User: The target is a bacterial antibiotic biosynthesis monooxygenase family protein.

Target sequence: MFIAVYEFDVKEGRESAFRAAWVEVTEAIYAQCGSLGSRLHSTNRPNIFVGYAQWPSRAQWEKDHVLLGEGYERARATMRDCLVSSKTIHELEVCDDYLQSEAAER

Starting nanobody, numbered sequentially rather than by an antibody scheme: EVQLVESGGGLVQPGGSLRLSCAASGYTLSRLVNGWYRQAPGKGREFVAAINSSGGTVYADSVKGRFTISRDNSKNTVYLQMNSLRAEDTAVYYCAAYYPYFPEYDYWGQGTQVTVSS

Predicted starting complex, target first:
Amino acid sequence: MFIAVYEFDVKEGRESAFRAAWVEVTEAIYAQCGSLGSRLHSTNRPNIFVGYAQWPSRAQWEKDHVLLGEGYERARATMRDCLVSSKTIHELEVCDDYLQSEAAER
Amino acid sequence: EVQLVESGGGLVQPGGSLRLSCAASGYTLSRLVNGWYRQAPGKGREFVAAINSSGGTVYADSVKGRFTISRDNSKNTVYLQMNSLRAEDTAVYYCAAYYPYFPEYDYWGQGTQVTVSS
Repeated sequence: MFIAVYEFDVKEGRESAFRAAWVEVTEAIYAQCGSLGSRLHSTNRPNIFVGYAQWPSRAQWEKDHVLLGEGYERARATMRDCLVSSKTIHELEVCDDYLQSEAAER
Repeated sequence: EVQLVESGGGLVQPGGSLRLSCAASGYTLSRLVNGWYRQAPGKGREFVAAINSSGGTVYADSVKGRFTISRDNSKNTVYLQMNSLRAEDTAVYYCAAYYPYFPEYDYWGQGTQVTVSS
């Protein structure tokens, strides 16, 4: 199982718009691209968010997926307009997995 | 190094046409989603059109039927044919190339100005 971790530096005052757009983007990716789902995390800095994305493999994450529809493209553009910057900060392969269902549901 | 360079902008009368070009270097366009976005003064960047690796297209409702996105892989170039131009189409037009899941793969050109004025 492959994990991508992203850091998002969000423009001050655009946090709510960013989060709403992120949800729309993430839902489309999950529905159409074989993602195993994602989480968005606040941090101890109000403008910095961390995204966690699960994929079956690195190859599936890197694949040239066809993402499709004006709704997705608008949401992606809105999300981008809310950002100062973003980057992939970690690319991980799960080697040992002891997550419990109660922790994963929180 | 990935570079995107737009050209073809200019001043045009309402009802006129322009063709924008976006030349790419440093990667093969056929592997990414290619898009056109626009930004009018004092507004956020607005989606215009996108073309995927399979040739599928999507358009903003405001340009559907008037604008056509296309790609020439032999020239590593993306085009936006803009017909029946209106004053509301006045903006800086940006070419983009991206994967949906890689925030670092968000490549943008510097933009080309399109002005629709009588």

Model: All structures and binding effects here are computed predictions, not measurements.

User: The first variant is L32A in the binder's CDR1, where the leucine has no stable contact with the target. What happens?

Model: Predicted affinity is about unchanged, so the starting design remains the running best. Alanine makes no lasting contact either, which suggests the interface depends little on this side chain.

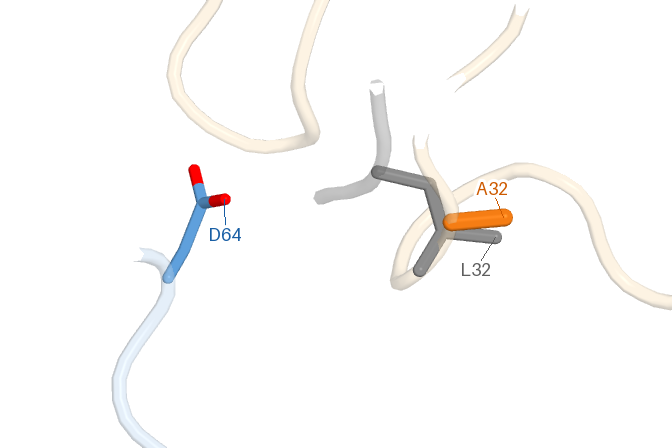
L32A near target D64, with the old side chain gray, the new one orange and target residues blue. Throughout, dashed lines are the polar contacts of just the one model drawn; only those that persist from model to model count as bonds in the text.

User: What about D106G? This CDR3 aspartate forms salt bridges with the target's R76 and R80.

Model: That edit is expected to reduce affinity and is dropped. The variant cannot be placed reliably on the target. Losing the negative charge that complements those helix arginines is a plausible cause.

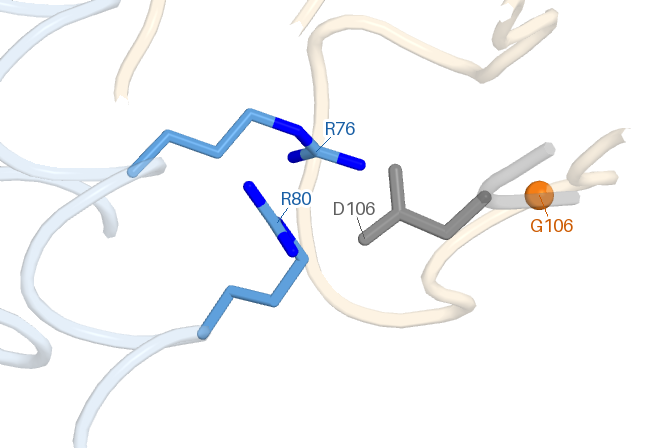
D106G with target R76 and R80.

User: In CDR3, F102 rests against the target's W61 and E62. How does F102S fare?

Model: It is predicted to bind about as tightly, and the running best stands. Serine only grazes the target's Y6 and T88, so the ring's contacts appear dispensable in this design.

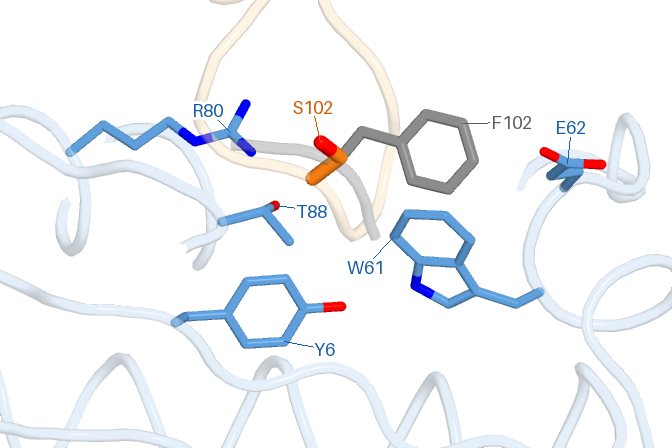
F102S with target Y6, W61, E62, R80 and T88.

User: E104, also in CDR3, lies against the target's K87 and T88 and hydrogen-bonds to T88. And E104K?

Model: Expected affinity hardly moves, and the edit is not kept. Lysine lies against target W61 instead. The binder's F102 trades target W61 and E62 for F8 and M79, while its Y101 loses a backbone hydrogen bond to target Y6. The new packing may offset the lost bonds.

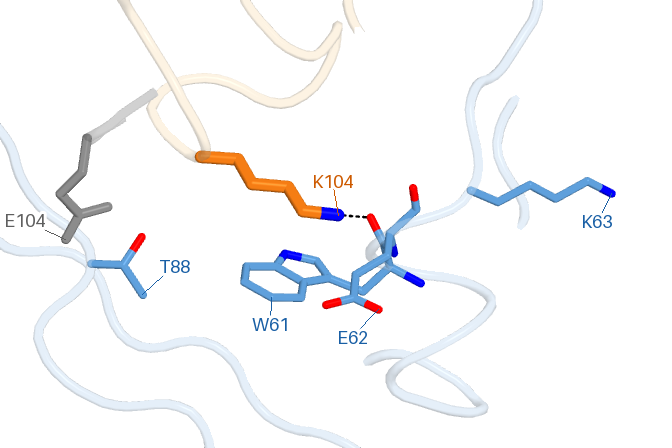
E104K with target W61, E62, K63 and T88, the old binder overlaid on the new pose.

User: Suppose F102N and D106S come together, replacing the ring on the target's W61 and E62 and the charge facing its R76 and R80.

Model: The pair is predicted to bind more weakly and is discarded. No dependable pose emerges. Removing the aspartate's charge would fit the D106G result, but this variant cannot separate the two edits.

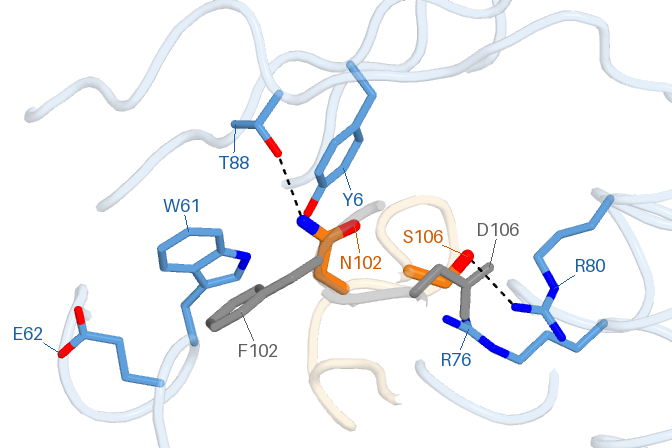
F102N and D106S with target Y6, W61, E62, R76, R80 and T88.

User: Next are L32M and Y99R. L32 has no stable target contact, and Y99 in CDR3 only brushes the target's R76.

Model: Together they are expected to enhance affinity, and this becomes the running best. M32 still holds no contact, R99 just reaches target E62, and the binder's Y101 loses its packing on target H65. Arginine may suit the acidic surroundings, but the contacts do not explain the gain, and neither edit can be credited alone.

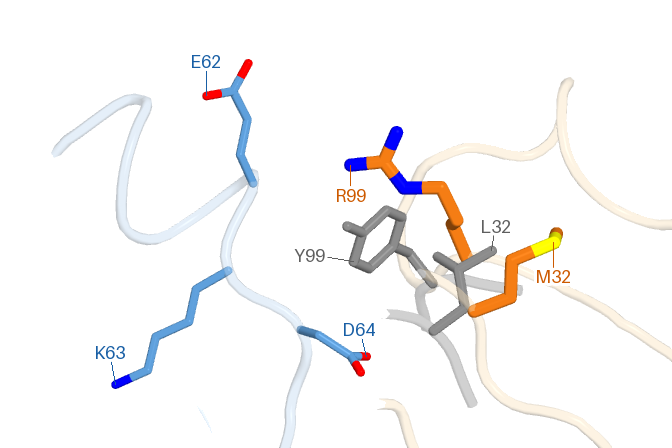
Y99R and L32M with target E62, K63 and D64.

User: On that background, what does V58W do? The CDR2 valine sits against the target's L67, G69 and E70.

Model: The variant is predicted to bind far more weakly, so valine stays. The complex has no trustworthy pose. Valine fits close to the target's backbone here, and there is probably no room for an indole ring.

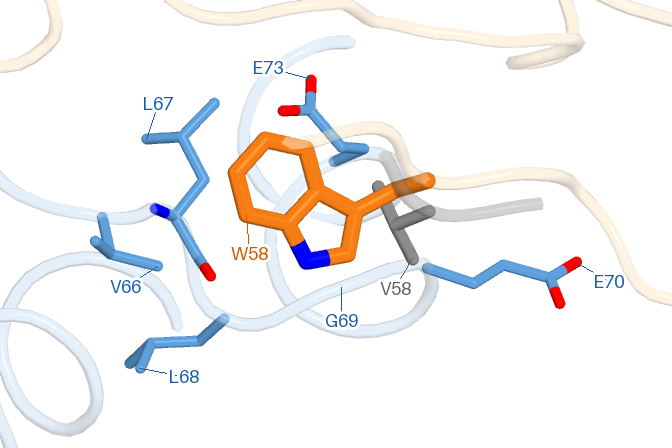
V58W with target V66, L67, L68, G69, E70 and E73.

User: V33 in CDR1 lightly touches the target's D64, H65 and E73. What comes of V33E?

Model: A reduction in affinity is expected, and the edit is left behind. The glutamate lands near target E73, where like charges probably repel. The binder's framework F47 also loses contact with target E70.

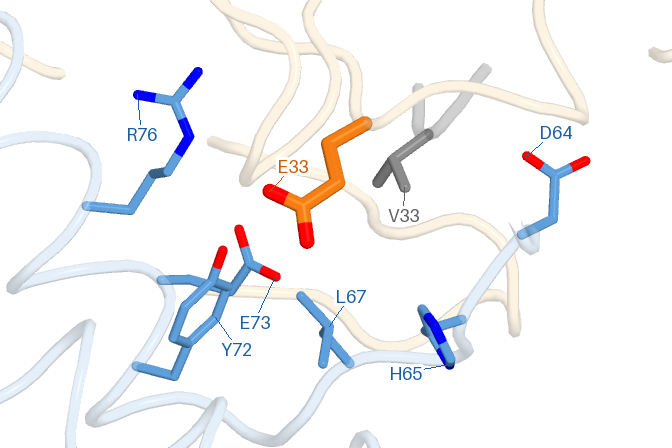
V33E with target D64, H65, L67, Y72, E73 and R76.

User: What about E104I? In the running best, the glutamate contacts the target's K87 and T88 and hydrogen-bonds to the T88 backbone.

Model: Binding is predicted to be weaker, so E104 stays. The pose shifts, with isoleucine against target Y6 and S86, and the binder's Y101 loses contact with target I29. Since lysine was tolerated, the missing negative charge is unlikely to be the whole reason. This strand may prefer a long, polar neighbor to a branched hydrophobic one.

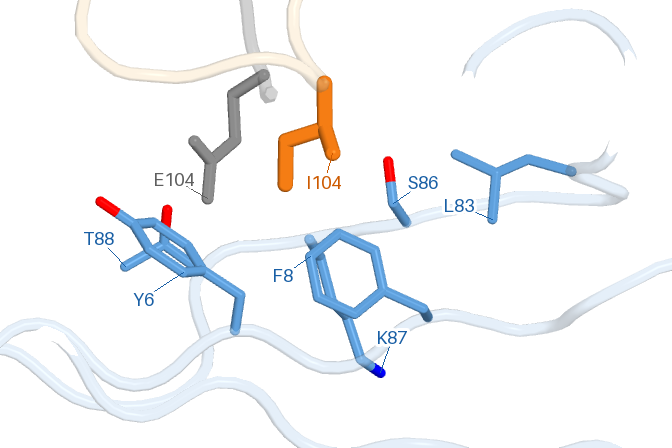
E104I with target Y6, F8, L83, S86, K87 and T88, the old binder overlaid on the new pose.

User: N52 in CDR2 leans on the target's L67. How does N52Q compare?

Model: It is expected to reduce affinity and is not adopted. Glutamine contacts target V66 and L67 and hydrogen-bonds to the L67 backbone. These added contacts do not account for the loss.

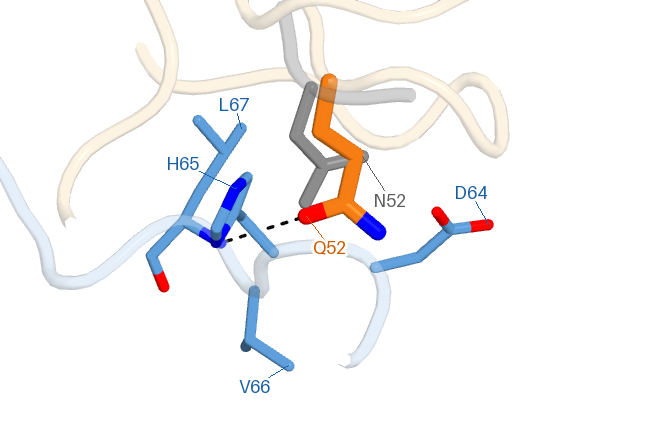
N52Q with target D64, H65, V66 and L67.

User: Now take S53G with P100V. In the running best, S53 in CDR2 holds no stable contact, and P100 in CDR3 skims the target's D64 and Y72.

Model: Predicted affinity stays about level, and neither edit is carried forward. G53 makes no lasting contact, V100 nestles against target I29 and Y72, and the binder's framework R45 gains a salt bridge to target D81. Any individual effects are either small or cancel out.

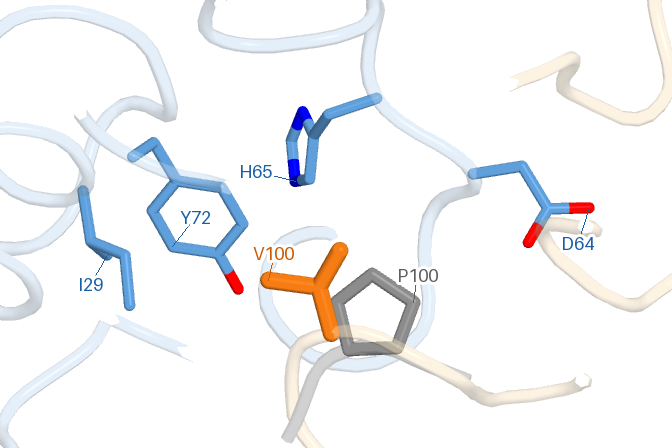
P100V with target I29, D64, H65 and Y72.

User: A50 in CDR2 just reaches the target's E73. What does A50R bring?

Model: This variant is predicted to bind more weakly, leaving the running best as it is. Arginine lies along target E73 without forming a salt bridge and hydrogen-bonds to the backbone of target L68. Fitting a long, charged side chain here may cost more than those contacts return.

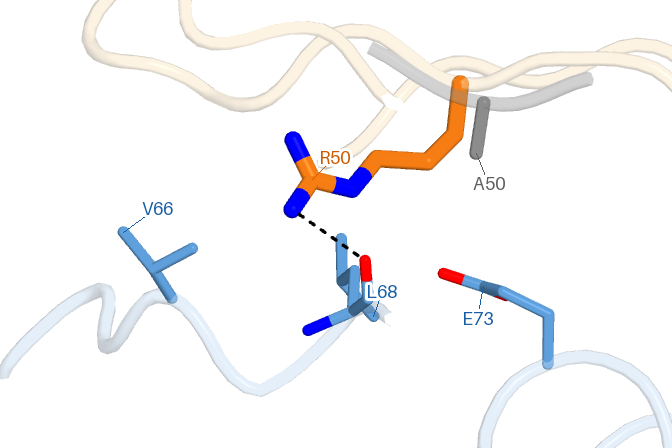
A50R with target V66, L68 and E73.

User: And S53K alone, where the serine has no consistent partner on the target?

Model: Affinity is expected to fall, so serine is retained. Lysine forms a salt bridge with target D64, which leaves the loss unexplained. One possibility is that the pairing does not repay the cost of restraining and desolvating a lysine.

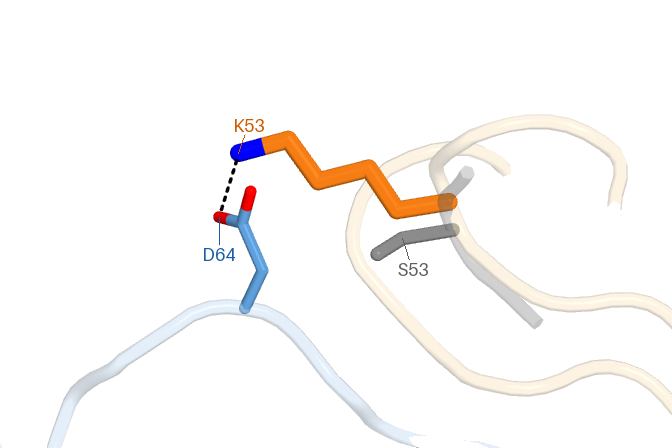
S53K with target D64.

User: Y59 in CDR2 has only glancing contact with the target's E70. What happens with Y59E?

Model: No real change in affinity is predicted, and the edit is set aside. Glutamate is just as marginal to target E70, probably too peripheral for its charge to matter.

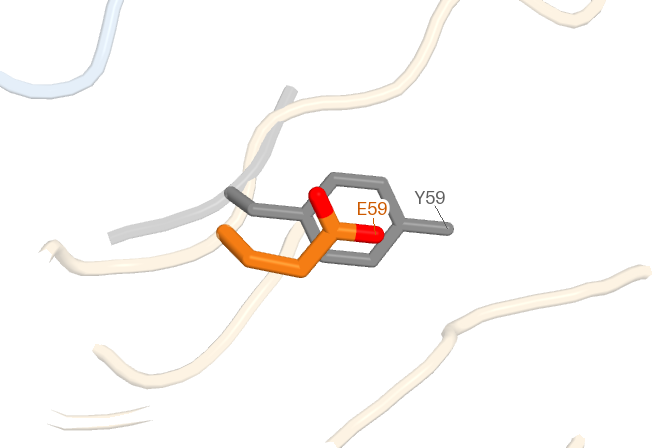
Y59E, with no target residue close enough to be drawn.

User: What about P100Y, at the proline that skims the target's D64 and Y72?

Model: It is predicted to bind more tightly and becomes the running best. Tyrosine fits against target L67, L68, Y72 and E73, hydrogen-bonding to E73 and the L68 backbone. The binder's R31 also gains a salt bridge to target D64, and its R99 a hydrogen bond to the backbone of target E62. The ring likely fills space that proline left open, with its hydroxyl anchoring it.

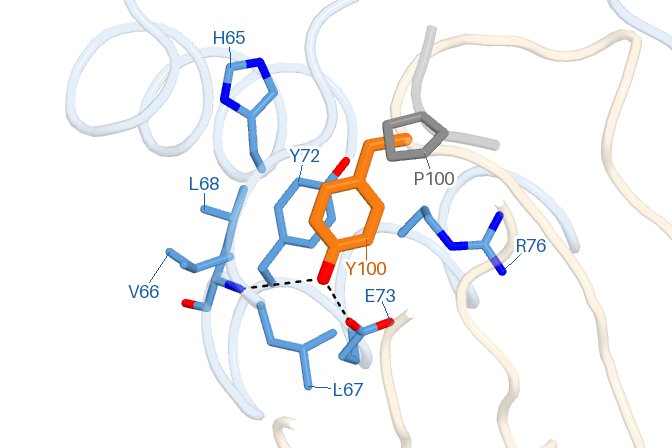
P100Y with target H65, V66, L67, L68, Y72, E73 and R76.

User: Then Y100R replaces that tyrosine, which sits among the target's L67, L68, Y72 and E73. How does it do?

Model: The edit is expected to reduce affinity, so tyrosine stays. Arginine contacts target L68 and Y72 and hydrogen-bonds to Y72 and the V66 backbone. However, the binder's R31 and R99 lose their new bonds, and its Y101 loses the backbone bond to target Y6. A flexible, charged chain seems to support the loop less well than the ring.

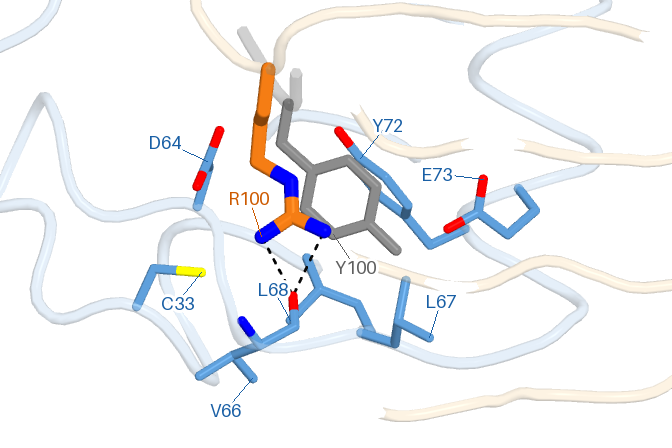
Y100R with target C33, D64, V66, L67, L68, Y72 and E73.

User: F102 still rests on the target's W61 and E62. What is the effect of F102G?

Model: Much weaker binding is predicted, and F102 is kept. Glycine makes a backbone hydrogen bond to target R80, while the binder's R31 and R99 lose their bonds to target D64 and E62. Serine was tolerated earlier, so losing the ring may not be the whole cause. Glycine could loosen CDR3, or the ring could matter more in this later background.

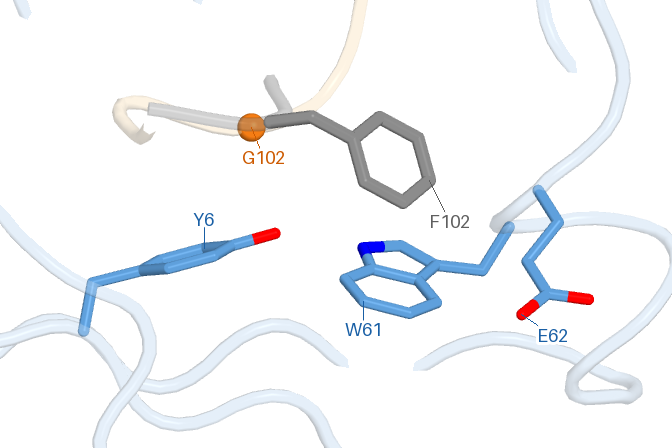
F102G with target Y6, W61 and E62.

User: Y101 in CDR3 lies among the target's I29, W55, W61 and H65, hydrogen-bonding to H65 and, through its backbone, to Y6. What about Y101F?

Model: This is expected to enhance affinity, making it the running best. Phenylalanine keeps the packing and the bond to target Y6, and adds contact with target C33. The hydrogen bond to H65 goes, but this largely hydrophobic pocket probably favors a ring with no hydroxyl to bury. Elsewhere, target R76 gains a hydrogen bond from the binder's Y37 and loses its salt bridge to the binder's D106.

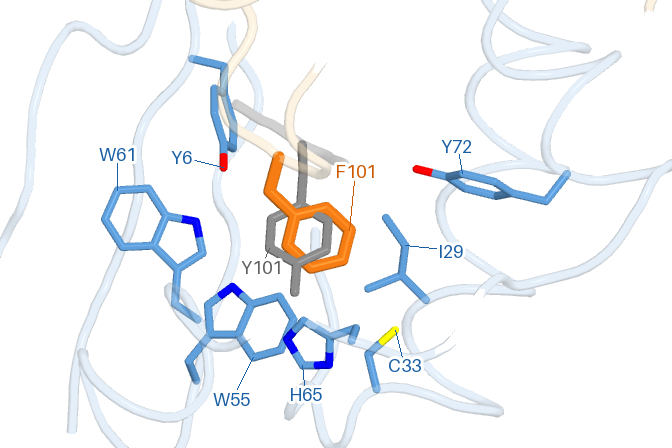
Y101F with target Y6, I29, C33, W55, W61, H65 and Y72.

User: Which design is best overall?

Model: The one carrying L32M, Y99R, P100Y and Y101F. It is predicted to bind far more tightly than the start, and its interface is modelled with confidence.

Final sequence: EVQLVESGGGLVQPGGSLRLSCAASGYTLSRMVNGWYRQAPGKGREFVAAINSSGGTVYADSVKGRFTISRDNSKNTVYLQMNSLRAEDTAVYYCAAYRYFFPEYDYWGQGTQVTVSS

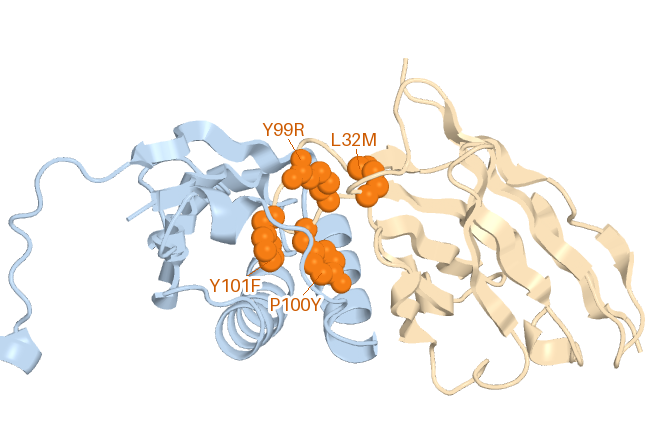
The whole final complex, with the target pale blue, the binder pale orange and the side chains that differ from the start as orange spheres.

User: What does this target want from a binder?

Model: The predictions favor an interface centered on CDR3. Position 100 suits an aromatic ring with a hydrogen-bonding tip against target L67, L68, Y72 and E73, while position 101 suits a nonpolar ring in the pocket of target I29, C33, W55 and W61. Binder D106 supplies a negative charge for target R80, and a long polar residue at 104 suits the strand around target T88. Phenylalanine at 102 is retained, though serine was tolerated early on. M32 and R99 are supported only as a pair.

Around that core, the binder's framework Y37 and F47 rest on the target helix spanning E70 to A77, and compact residues are favored at binder positions 33, 50, 52, 53 and 58.

The predictions argue against bulk at 58, a negative charge at 33, arginine at 100, glycine at 102, isoleucine at 104 and removing the charge at 106. They also discourage lengthening CDR2 side chains to reach polar partners, since A50R, N52Q and S53K each add such an interaction yet are expected to reduce affinity.